The target is a CARDB domain-containing protein from a Syntrophomonadaceae bacterium.

Target sequence: MAKLFTTGPVENGVSNPALSVMVKVLNNSSTNNLTATITLYSIDGSKSEVSRETLTVSPLSADFKSFEVDLLREYEVQIQVDREEAALVSVWGLDADANLIAAQRFASSELKDYYMPFAKIRKINFSRSKKKKKGR

Starting minibinder sequence: HESPAAKQYRINQNVVNRTINAIDEYPGVSLDEVKRKGDQLLSGRLELGDFLEHAWDALRDAKEAARAAAAQ

Here is the predicted structure of the unmutated complex.
Amino acid sequence: MAKLFTTGPVENGVSNPALSVMVKVLNNSSTNNLTATITLYSIDGSKSEVSRETLTVSPLSADFKSFEVDLLREYEVQIQVDREEAALVSVWGLDADANLIAAQRFASSELKDYYMPFAKIRKINFSRSKKKKKGR
Amino acid sequence: HESPAAKQYRINQNVVNRTINAIDEYPGVSLDEVKRKGDQLLSGRLELGDFLEHAWDALRDAKEAARAAAAQ
């Protein structure tokens, strides 16, 4: 089962700008690796991909990836994981001195989450279509 | 053993250089203003956030001009 987490749009601050963001991934599985695909988007009128990184985290371990965001007025971080039940993620903005920026900190519960649709949703079209087409 | 002032200068220089490189990806865009603002940042006459605000505007303008050119 694949799950997507997102910060949503994040405004970078002028008074204390973030130079980087650190994406942390904790794998609470005792047995299985966790693979996270992290995508950084620029949001400046329209959404465009800036960077994409893959992170594999061993059982009961944590790891991170960092991304430069200083050239982005507004950004979004998306984290796609291959094992939702074990994944805890957080996002942390860092200033020029590598200090955490409270306004750009997203604990796991502050990230919006979605389920990834299965690539194969095949048969439901057929059966639902028959029902909806009743009398038409 | 880098002093705090030297560290900040190096960080600012990196930001200026990456800004110039990013704007330079768009043909026909003048670098004069971003270089002038970069000099102000490196001399301590401009704060980093104020430089970045200029950089963000310059990059958006460059992207808009490129989009407009492609639409013709």
């Amino acid at each position: 089962m694949a799950k997507l987490f997102t910060t949503g749009p994040v405004e970078n601050g002028v008074s204390n700008p973030a130079l980087s963001v650190m994406v942390k991934v904790l794998n609470n599985s005792s047995t299985n690796n966790l693979t996270a695909t992290i995508t950084l988007y620029s949001i400046d009128g329209s959404k465009s991909e800036v960077s994409r990184e893959t992170l594999t985290v061993s059982p009961l371990s944590a790891d991170f990836k960092s991304f430069e965001v200083d050239l982005l007025r507004e950004y979004e971080v998306q984290i796609q994981v291959d094992r939702e039940e074990a994944a805890l993620v957080s996002v942390w903005g860092l200033d020029a001195d590598a200090n955490l920026i409270a306004a750009q900190r997203f604990a796991s519960s502050e990230l919006k989450d979605y389920y990834m649709p299965f690539a194969k949703i095949r048969k439901i079209n057929f059966s639902r279509s028959k029902k909806k087409k009743k009398g038409r | 053993h880098e002093s705090p002032a030297a560290k900040q200068y190096r960080i600012n220089q990196n930001v200026v250089n990456r800004t110039i490189n990013a704007i330079d990806e768009y043909p026909g865009v003048s670098l004069d203003e971003v270089k002038r603002k970069g000099d102000q940042l490196l001399s301590g006459r401009l704060e980093l956030g104020d430089f970045l605000e200029h950089a963000w505007d310059a990059l958006r303008d460059a992207k808009e001009a490129a989009r407009a050119a492609a639409a013709q």

Every structure and outcome described here is a computed prediction, not a laboratory measurement.

## Design 1: E53I

Due to E53I, the predicted interaction is undermined. In helix 3 of the binder, glutamate and isoleucine both rest against target V14, but the swap costs nearby binder W56 its own contact with that valine. This small shift hardly explains the result, and the loss of negative charge may also matter. The starting design remains the parent sequence, the best so far and the basis for the next swap.

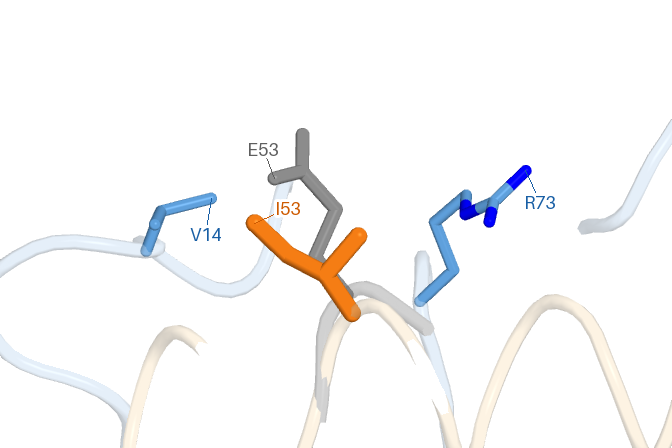
E53I is shown with target V14 and R73, with the old side chain gray, the new one orange and the target residues blue. These views use one predicted model apiece and draw its polar contacts as dashes; the text goes by what most predictions agree on, which may be fewer bonds.

## Design 2: K7R/T19F

K7R/T19F is a gain for predicted binding. Both swaps lie in binder helix 1. K7 has no lasting partner, whereas R7 forms a salt bridge with target D97. T19 only grazes target L71, whereas the larger F19 lies against both D70 and L71, plausibly shielding the leucine from water. Binder R18 also settles against target D70 and L71, and binder L48 against target L19, while binder L52 and R60 lose their packing with target D70 and D44, respectively. This comparison cannot divide the credit, and both swaps enter the parent sequence.

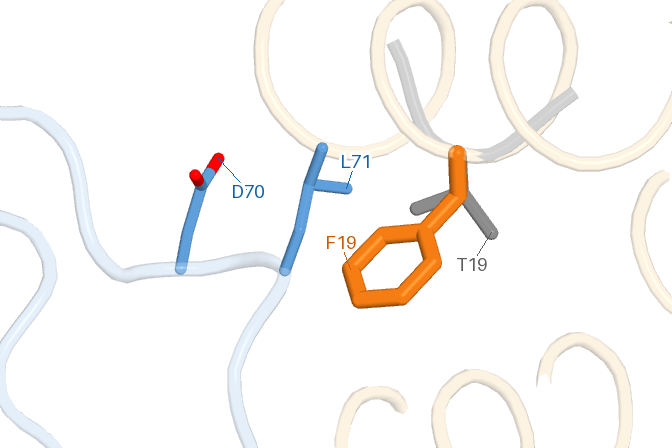
T19F is shown with target D70 and L71.

## Design 3: R18H/W56F

The predicted interface of R18H/W56F is far worse than that of the parent sequence. In the parent, R18 of helix 1 lies along target E68, D70 and L71 and forms salt bridges with the acidic pair. W56 of helix 3 nestles among target N12, V14, L72 and R73 and hydrogen bonds to the backbone of D70.

The variant cannot be placed reliably on the target, so its contacts are unknown. Histidine is shorter than arginine and mostly uncharged, and phenylalanine lacks the ring NH of tryptophan, so either swap could be responsible. Neither is kept.

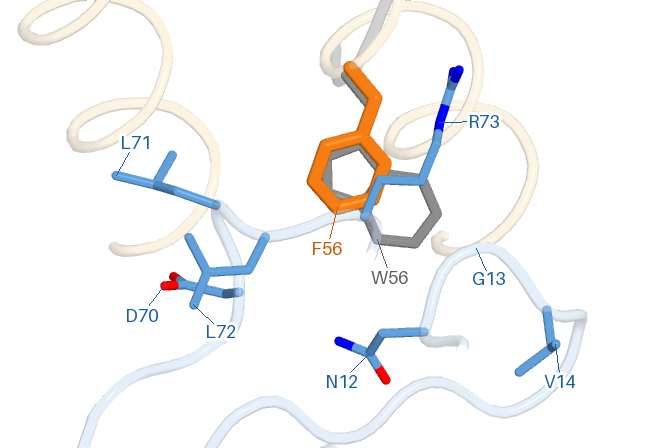
W56F is shown with target N12, G13, V14, D70, L71, L72 and R73.

## Design 4: R7K/V16I

The R7K/V16I variant is predicted to bind about as well as the parent sequence. In helix 1, the salt bridge from R7 to target D97 gives way to a glancing touch from lysine, and position 16 makes no stable target contact as either valine or isoleucine. Binder R60 regains its packing against target D44. The bridge at position 7 therefore seems to contribute little, unless the other changes offset its loss. The parent sequence is unchanged.

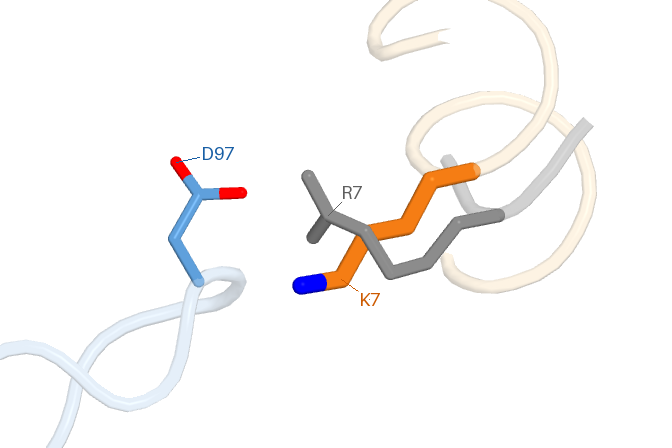
R7K is shown with target D97.

## Design 5: R18I/K63H

When R18I/K63H is introduced into the parent sequence, modelled binding is greatly weakened. Both original binder residues meet acidic groups: R18 pairs with target E68 and D70, and K63 of helix 3 with target D44. No dependable arrangement emerges for the variant. Isoleucine cannot form a salt bridge and histidine is usually neutral, so lost charge pairing is a reasonable explanation, though the share of each swap is unknown. Both are discarded.

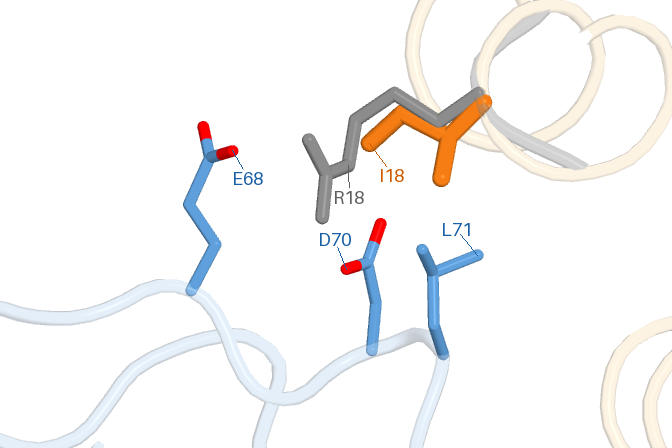
R18I is shown with target E68, D70 and L71, with the variant laid onto the earlier design's pose.

## Design 6: A22L/D57Y

Due to A22L/D57Y, the computed interaction is severely undermined. In the parent sequence, A22 of helix 1 touches target L71, and D57 of helix 3 forms a salt bridge with target R73. The variant's position on the target is uncertain. Leucine may crowd a space that suits alanine, while tyrosine removes the negative charge facing the arginine and adds bulk. Neither swap is carried forward.

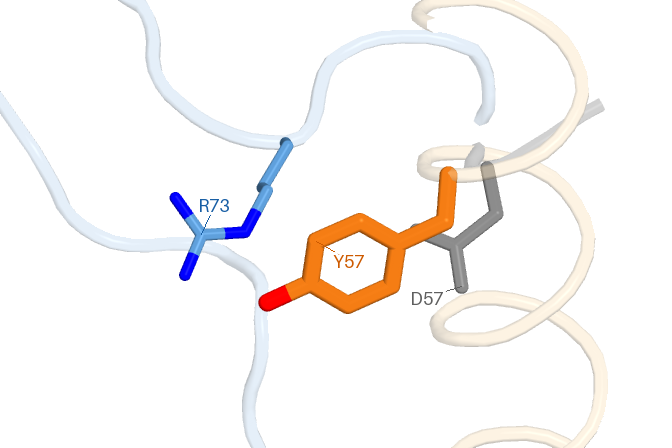
D57Y is shown with target R73.

## Design 7: L52P/D57E

L52P/D57E amounts to a large loss for predicted binding. In helix 3 of the parent sequence, L52 leans on target P17 and D57 pairs with target R73, but the variant yields no trustworthy complex for comparison. Proline lacks the backbone NH that helical hydrogen bonding requires, making it the likelier cause. Glutamate keeps the charge of aspartate, although its extra length cannot be assumed harmless. The parent sequence stands.

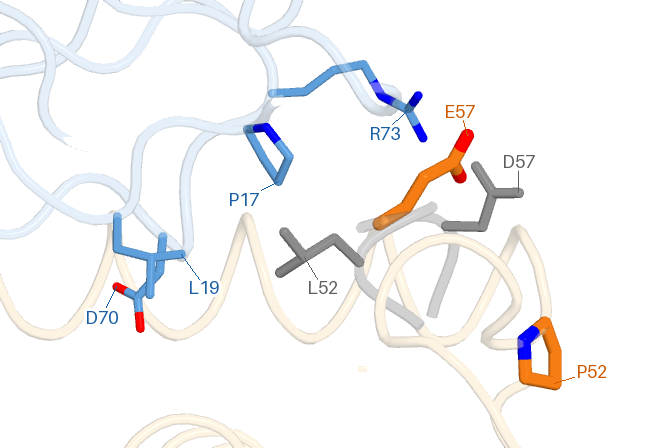
L52P/D57E is shown with target P17, L19, D70 and R73, with the variant laid onto the earlier design's pose.

## Design 8: I11L/R18D

The modelled interface of I11L/R18D is much poorer than that of the parent sequence. Before the swaps, I11 of helix 1 contacts target A96, and binder R18 bridges to target E68 and D70. Afterward, the binder has no well-defined placement. Aspartate would bring a negative charge toward those acidic side chains, probably turning attraction into repulsion. The effect of the milder change at position 11 cannot be separated, and both swaps are dropped.

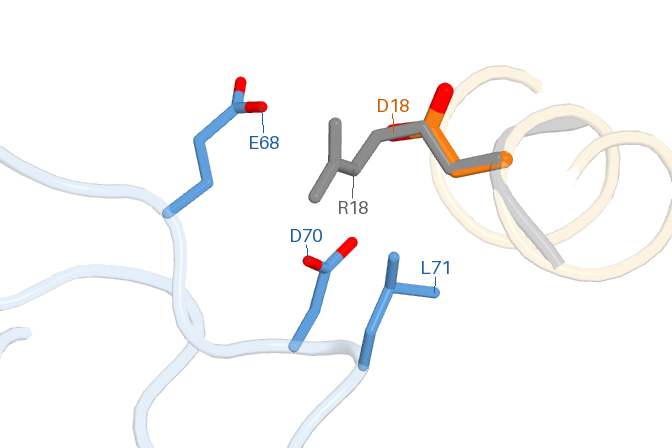
R18D is shown with target E68, D70 and L71, with the variant laid onto the earlier design's pose.

## Design 9: Q8R

The Q8R variant is predicted to bind more strongly than the parent sequence. Q8, in helix 1, only brushes target A96 and D97. Arginine lies against A96 and forms a salt bridge with D97. Its longer side chain and positive tip appear to suit this loop, where a small nonpolar residue adjoins an acidic one. Because the swap is made alone, the gain can be assigned to it, and R8 joins the parent sequence.

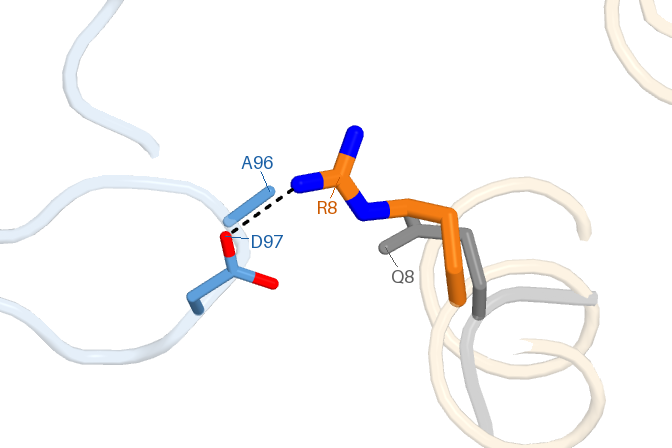
Q8R is shown with target A96 and D97.

## Design 10: R7Y/G49A

When R7Y/G49A is introduced into the parent sequence, predicted binding is improved. In the current parent, R7 of helix 1 rests against target D97, forms a salt bridge with it and hydrogen bonds to the backbone of target A96. Tyrosine keeps only the packing against D97. In helix 3, G49 scarcely reaches target V14 and P17, whereas alanine fits against target S15 and P17.

Elsewhere, binder E53 gains a salt bridge with target R73 and binder W56 a contact with target G13, while binder L48 loses touch with target P17. The added methyl group of alanine may fill a small gap and steady the helix, but neither swap is tested alone. Both are carried forward.

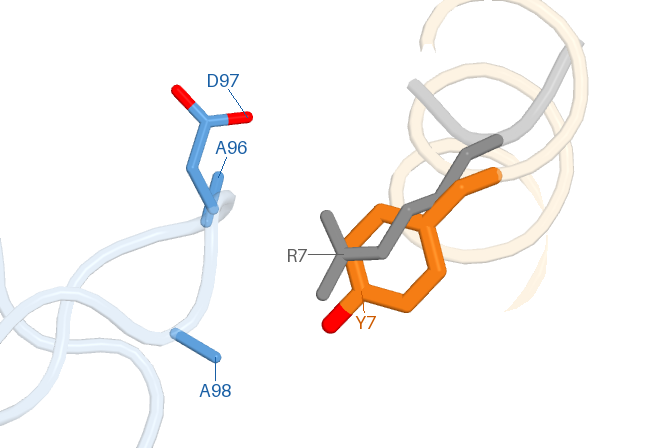
R7Y is shown with target A96, D97 and A98.

## Design 11: Y7K/F19T

Due to Y7K/F19T, the predicted interaction is sharply undermined. These swaps return two helix 1 positions to their starting residues. Lysine fails to hold the contact that Y7 makes with target D97, and threonine merely skims target L71 where F19 covers both D70 and L71. Target D70 also loses its packing with binder R18, though it gains some with binder L52. Removing the aromatic rings probably leaves less surface buried, and the parent sequence retains both.

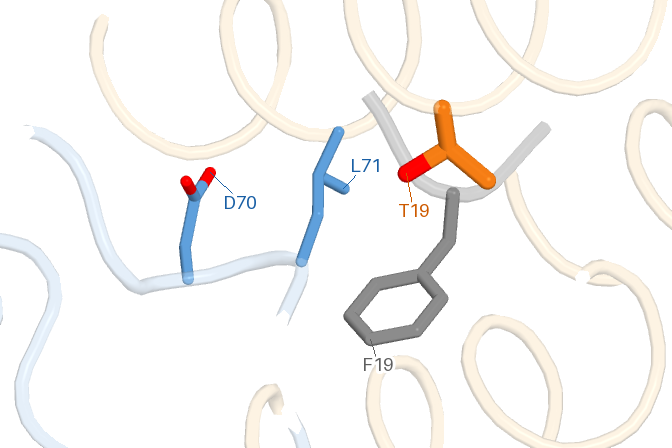
F19T is shown with target D70 and L71.

## Design 12: R18N/F19L

R18N/F19L is a heavy loss for computed binding. In helix 1, asparagine offers a hydrogen bond to target D70 in place of the salt bridges and broad packing of R18. Leucine at binder position 19 still meets target L71 but no longer D70. A new hydrogen bond from binder Y7 to the backbone of target A96 does not make up the difference. A neutral polar group and a smaller hydrophobe together seem inadequate for this patch, and neither is kept.

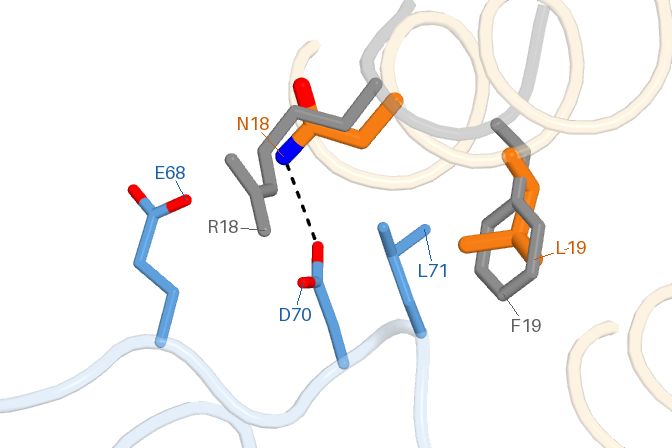
R18N/F19L is shown with target E68, D70 and L71.

## Design 13: R18H/W56N

The interface of R18H/W56N is expected to be far worse than that of the parent sequence. There, binder R18 pairs with target E68 and D70, while binder W56 contacts target N12, G13, L71, L72 and R73 and bonds to the D70 backbone. The variant finds no convincing binding position. Asparagine can donate a hydrogen bond but has little of the reach or surface of tryptophan, and histidine probably forfeits the charge pairing. Either could account for the result, so little is learned about each alone. Both are set aside.

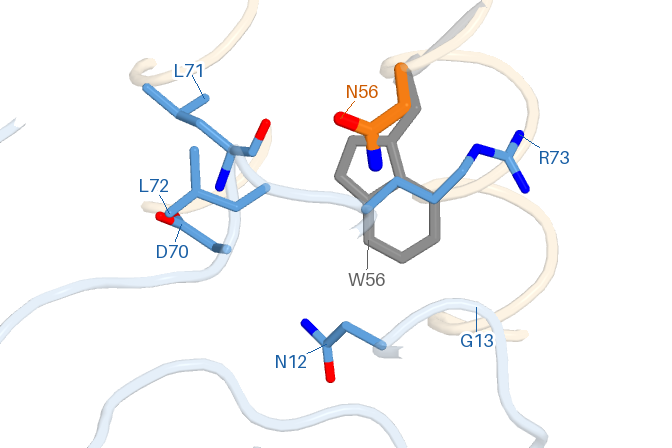
W56N is shown with target N12, G13, D70, L71, L72 and R73, with the variant laid onto the earlier design's pose.

## Design 14: F19W/W56M

The F19W/W56M variant is predicted to bind much more weakly than the parent sequence. Binder F19 and W56 approach the target loop containing D70 and L71 from helices 1 and 3. The variant's complex is too uncertain to interpret. Tryptophan may be too large for position 19, and methionine at 56 supplies neither a flat ring nor a side-chain hydrogen bond donor. Retaining binder R18 is evidently not sufficient, and the parent sequence stays as it is.

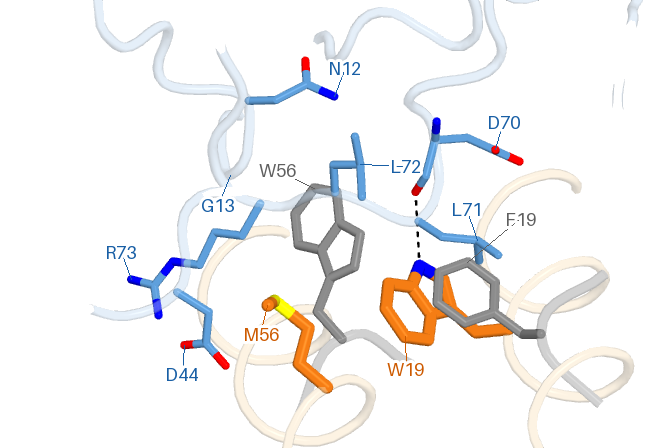
F19W/W56M is shown with target N12, G13, D44, D70, L71, L72 and R73.

## Design 15: F19V

When F19V is introduced into the parent sequence, modelled binding is weakened. Valine preserves the helix 1 contact with target L71 but loses the one with D70. This single swap isolates position 19 and suggests that nonpolar character is not enough, since the side chain apparently needs to span both target residues. F19 is retained.

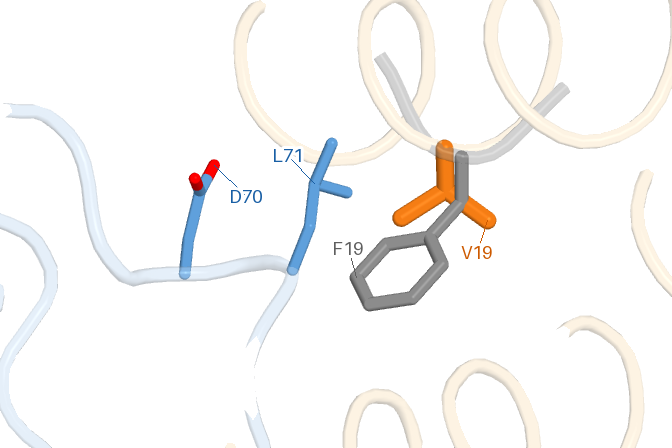
F19V is shown with target D70 and L71.

## Design 16: L52F

Due to L52F, the predicted interaction is undermined. L52 of helix 3 contacts target P17, and phenylalanine extends to target L19 and D70 as well. Binder W56 gains a contact with P17, while binder L48 loses its hold on target L19. The ring may displace its neighbors, although the contacts alone do not establish the cause. Touching more of the target need not mean fitting it better, and L52 stays.

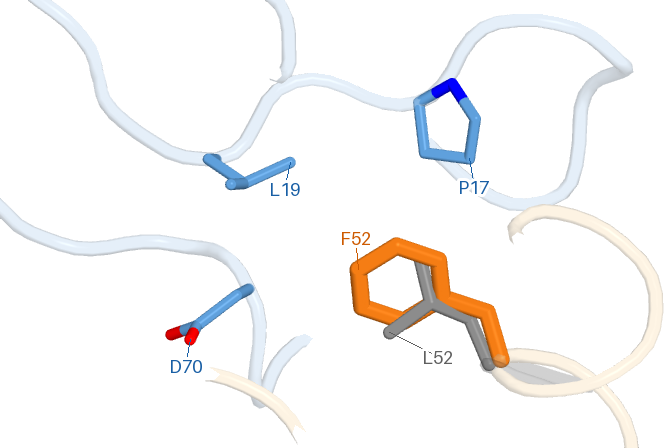
L52F is shown with target P17, L19 and D70.

## Design 17: F19M/E53A

F19M/E53A is a loss for predicted binding. In helix 1, methionine reaches target L71 but not D70, and neighboring binder R18 loses its contact with L71. In helix 3, alanine gives up the salt bridge from E53 to target R73 and finds no other steady partner. Both losses plausibly contribute, in keeping with the single swaps F19V and E53I. Neither change is adopted.

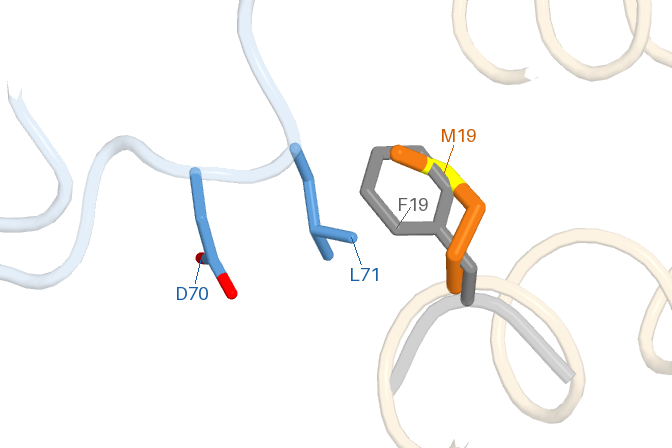
F19M is shown with target D70 and L71.

## What the target wants from a binder

The best sequence overall is design 10, which differs from the start by K7Y/Q8R/T19F/G49A. It is predicted to bind far better than the starting design, and its interface is modelled with confidence.

Final sequence: HESPAAYRYRINQNVVNRFINAIDEYPGVSLDEVKRKGDQLLSGRLELADFLEHAWDALRDAKEAARAAAAQ

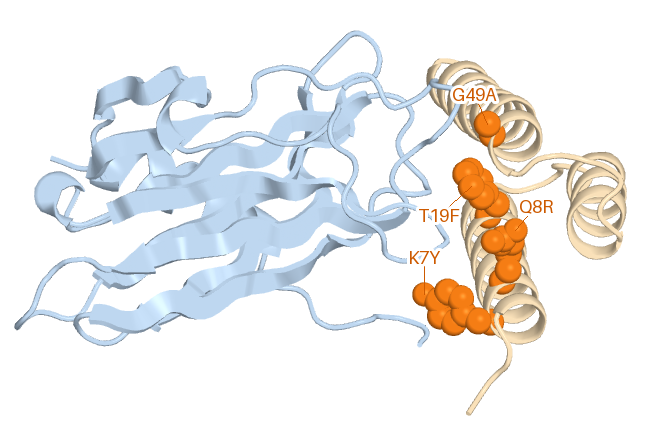
The whole final complex is shown with the target pale blue, the binder pale orange and the side chains that differ from the start as orange spheres.

The predictions favor a binder that holds the target stretch from E68 to R73 with helices 1 and 3. At binder position 18, they favor a long, positive arginine facing target E68 and D70. At 19, they favor a phenylalanine spanning target D70 and L71, and at 56 a tryptophan that fits between target loops and bonds to the D70 backbone. Every design that replaces R18 or W56 fares far worse, although each carries two swaps.

Around this center, the predictions favor complementary charges, with binder R8 facing target D97 and binder E53 and D57 facing target R73. Modest nonpolar side chains complete the fit: binder A49 and L52 at target P17, binder V15 and L48 at target L19, and binder I11 at target A96. Binder Y7 rests against target D97, so position 7 does not appear to need a charge.

The predictions argue against removing or reversing the charge at binder position 18, shrinking the rings at 19 or 56, making 53 nonpolar, or enlarging 52 to phenylalanine. Proline at 52, leucine at 22 and replacements for D57 also warrant caution, though the evidence for these comes only from paired swaps.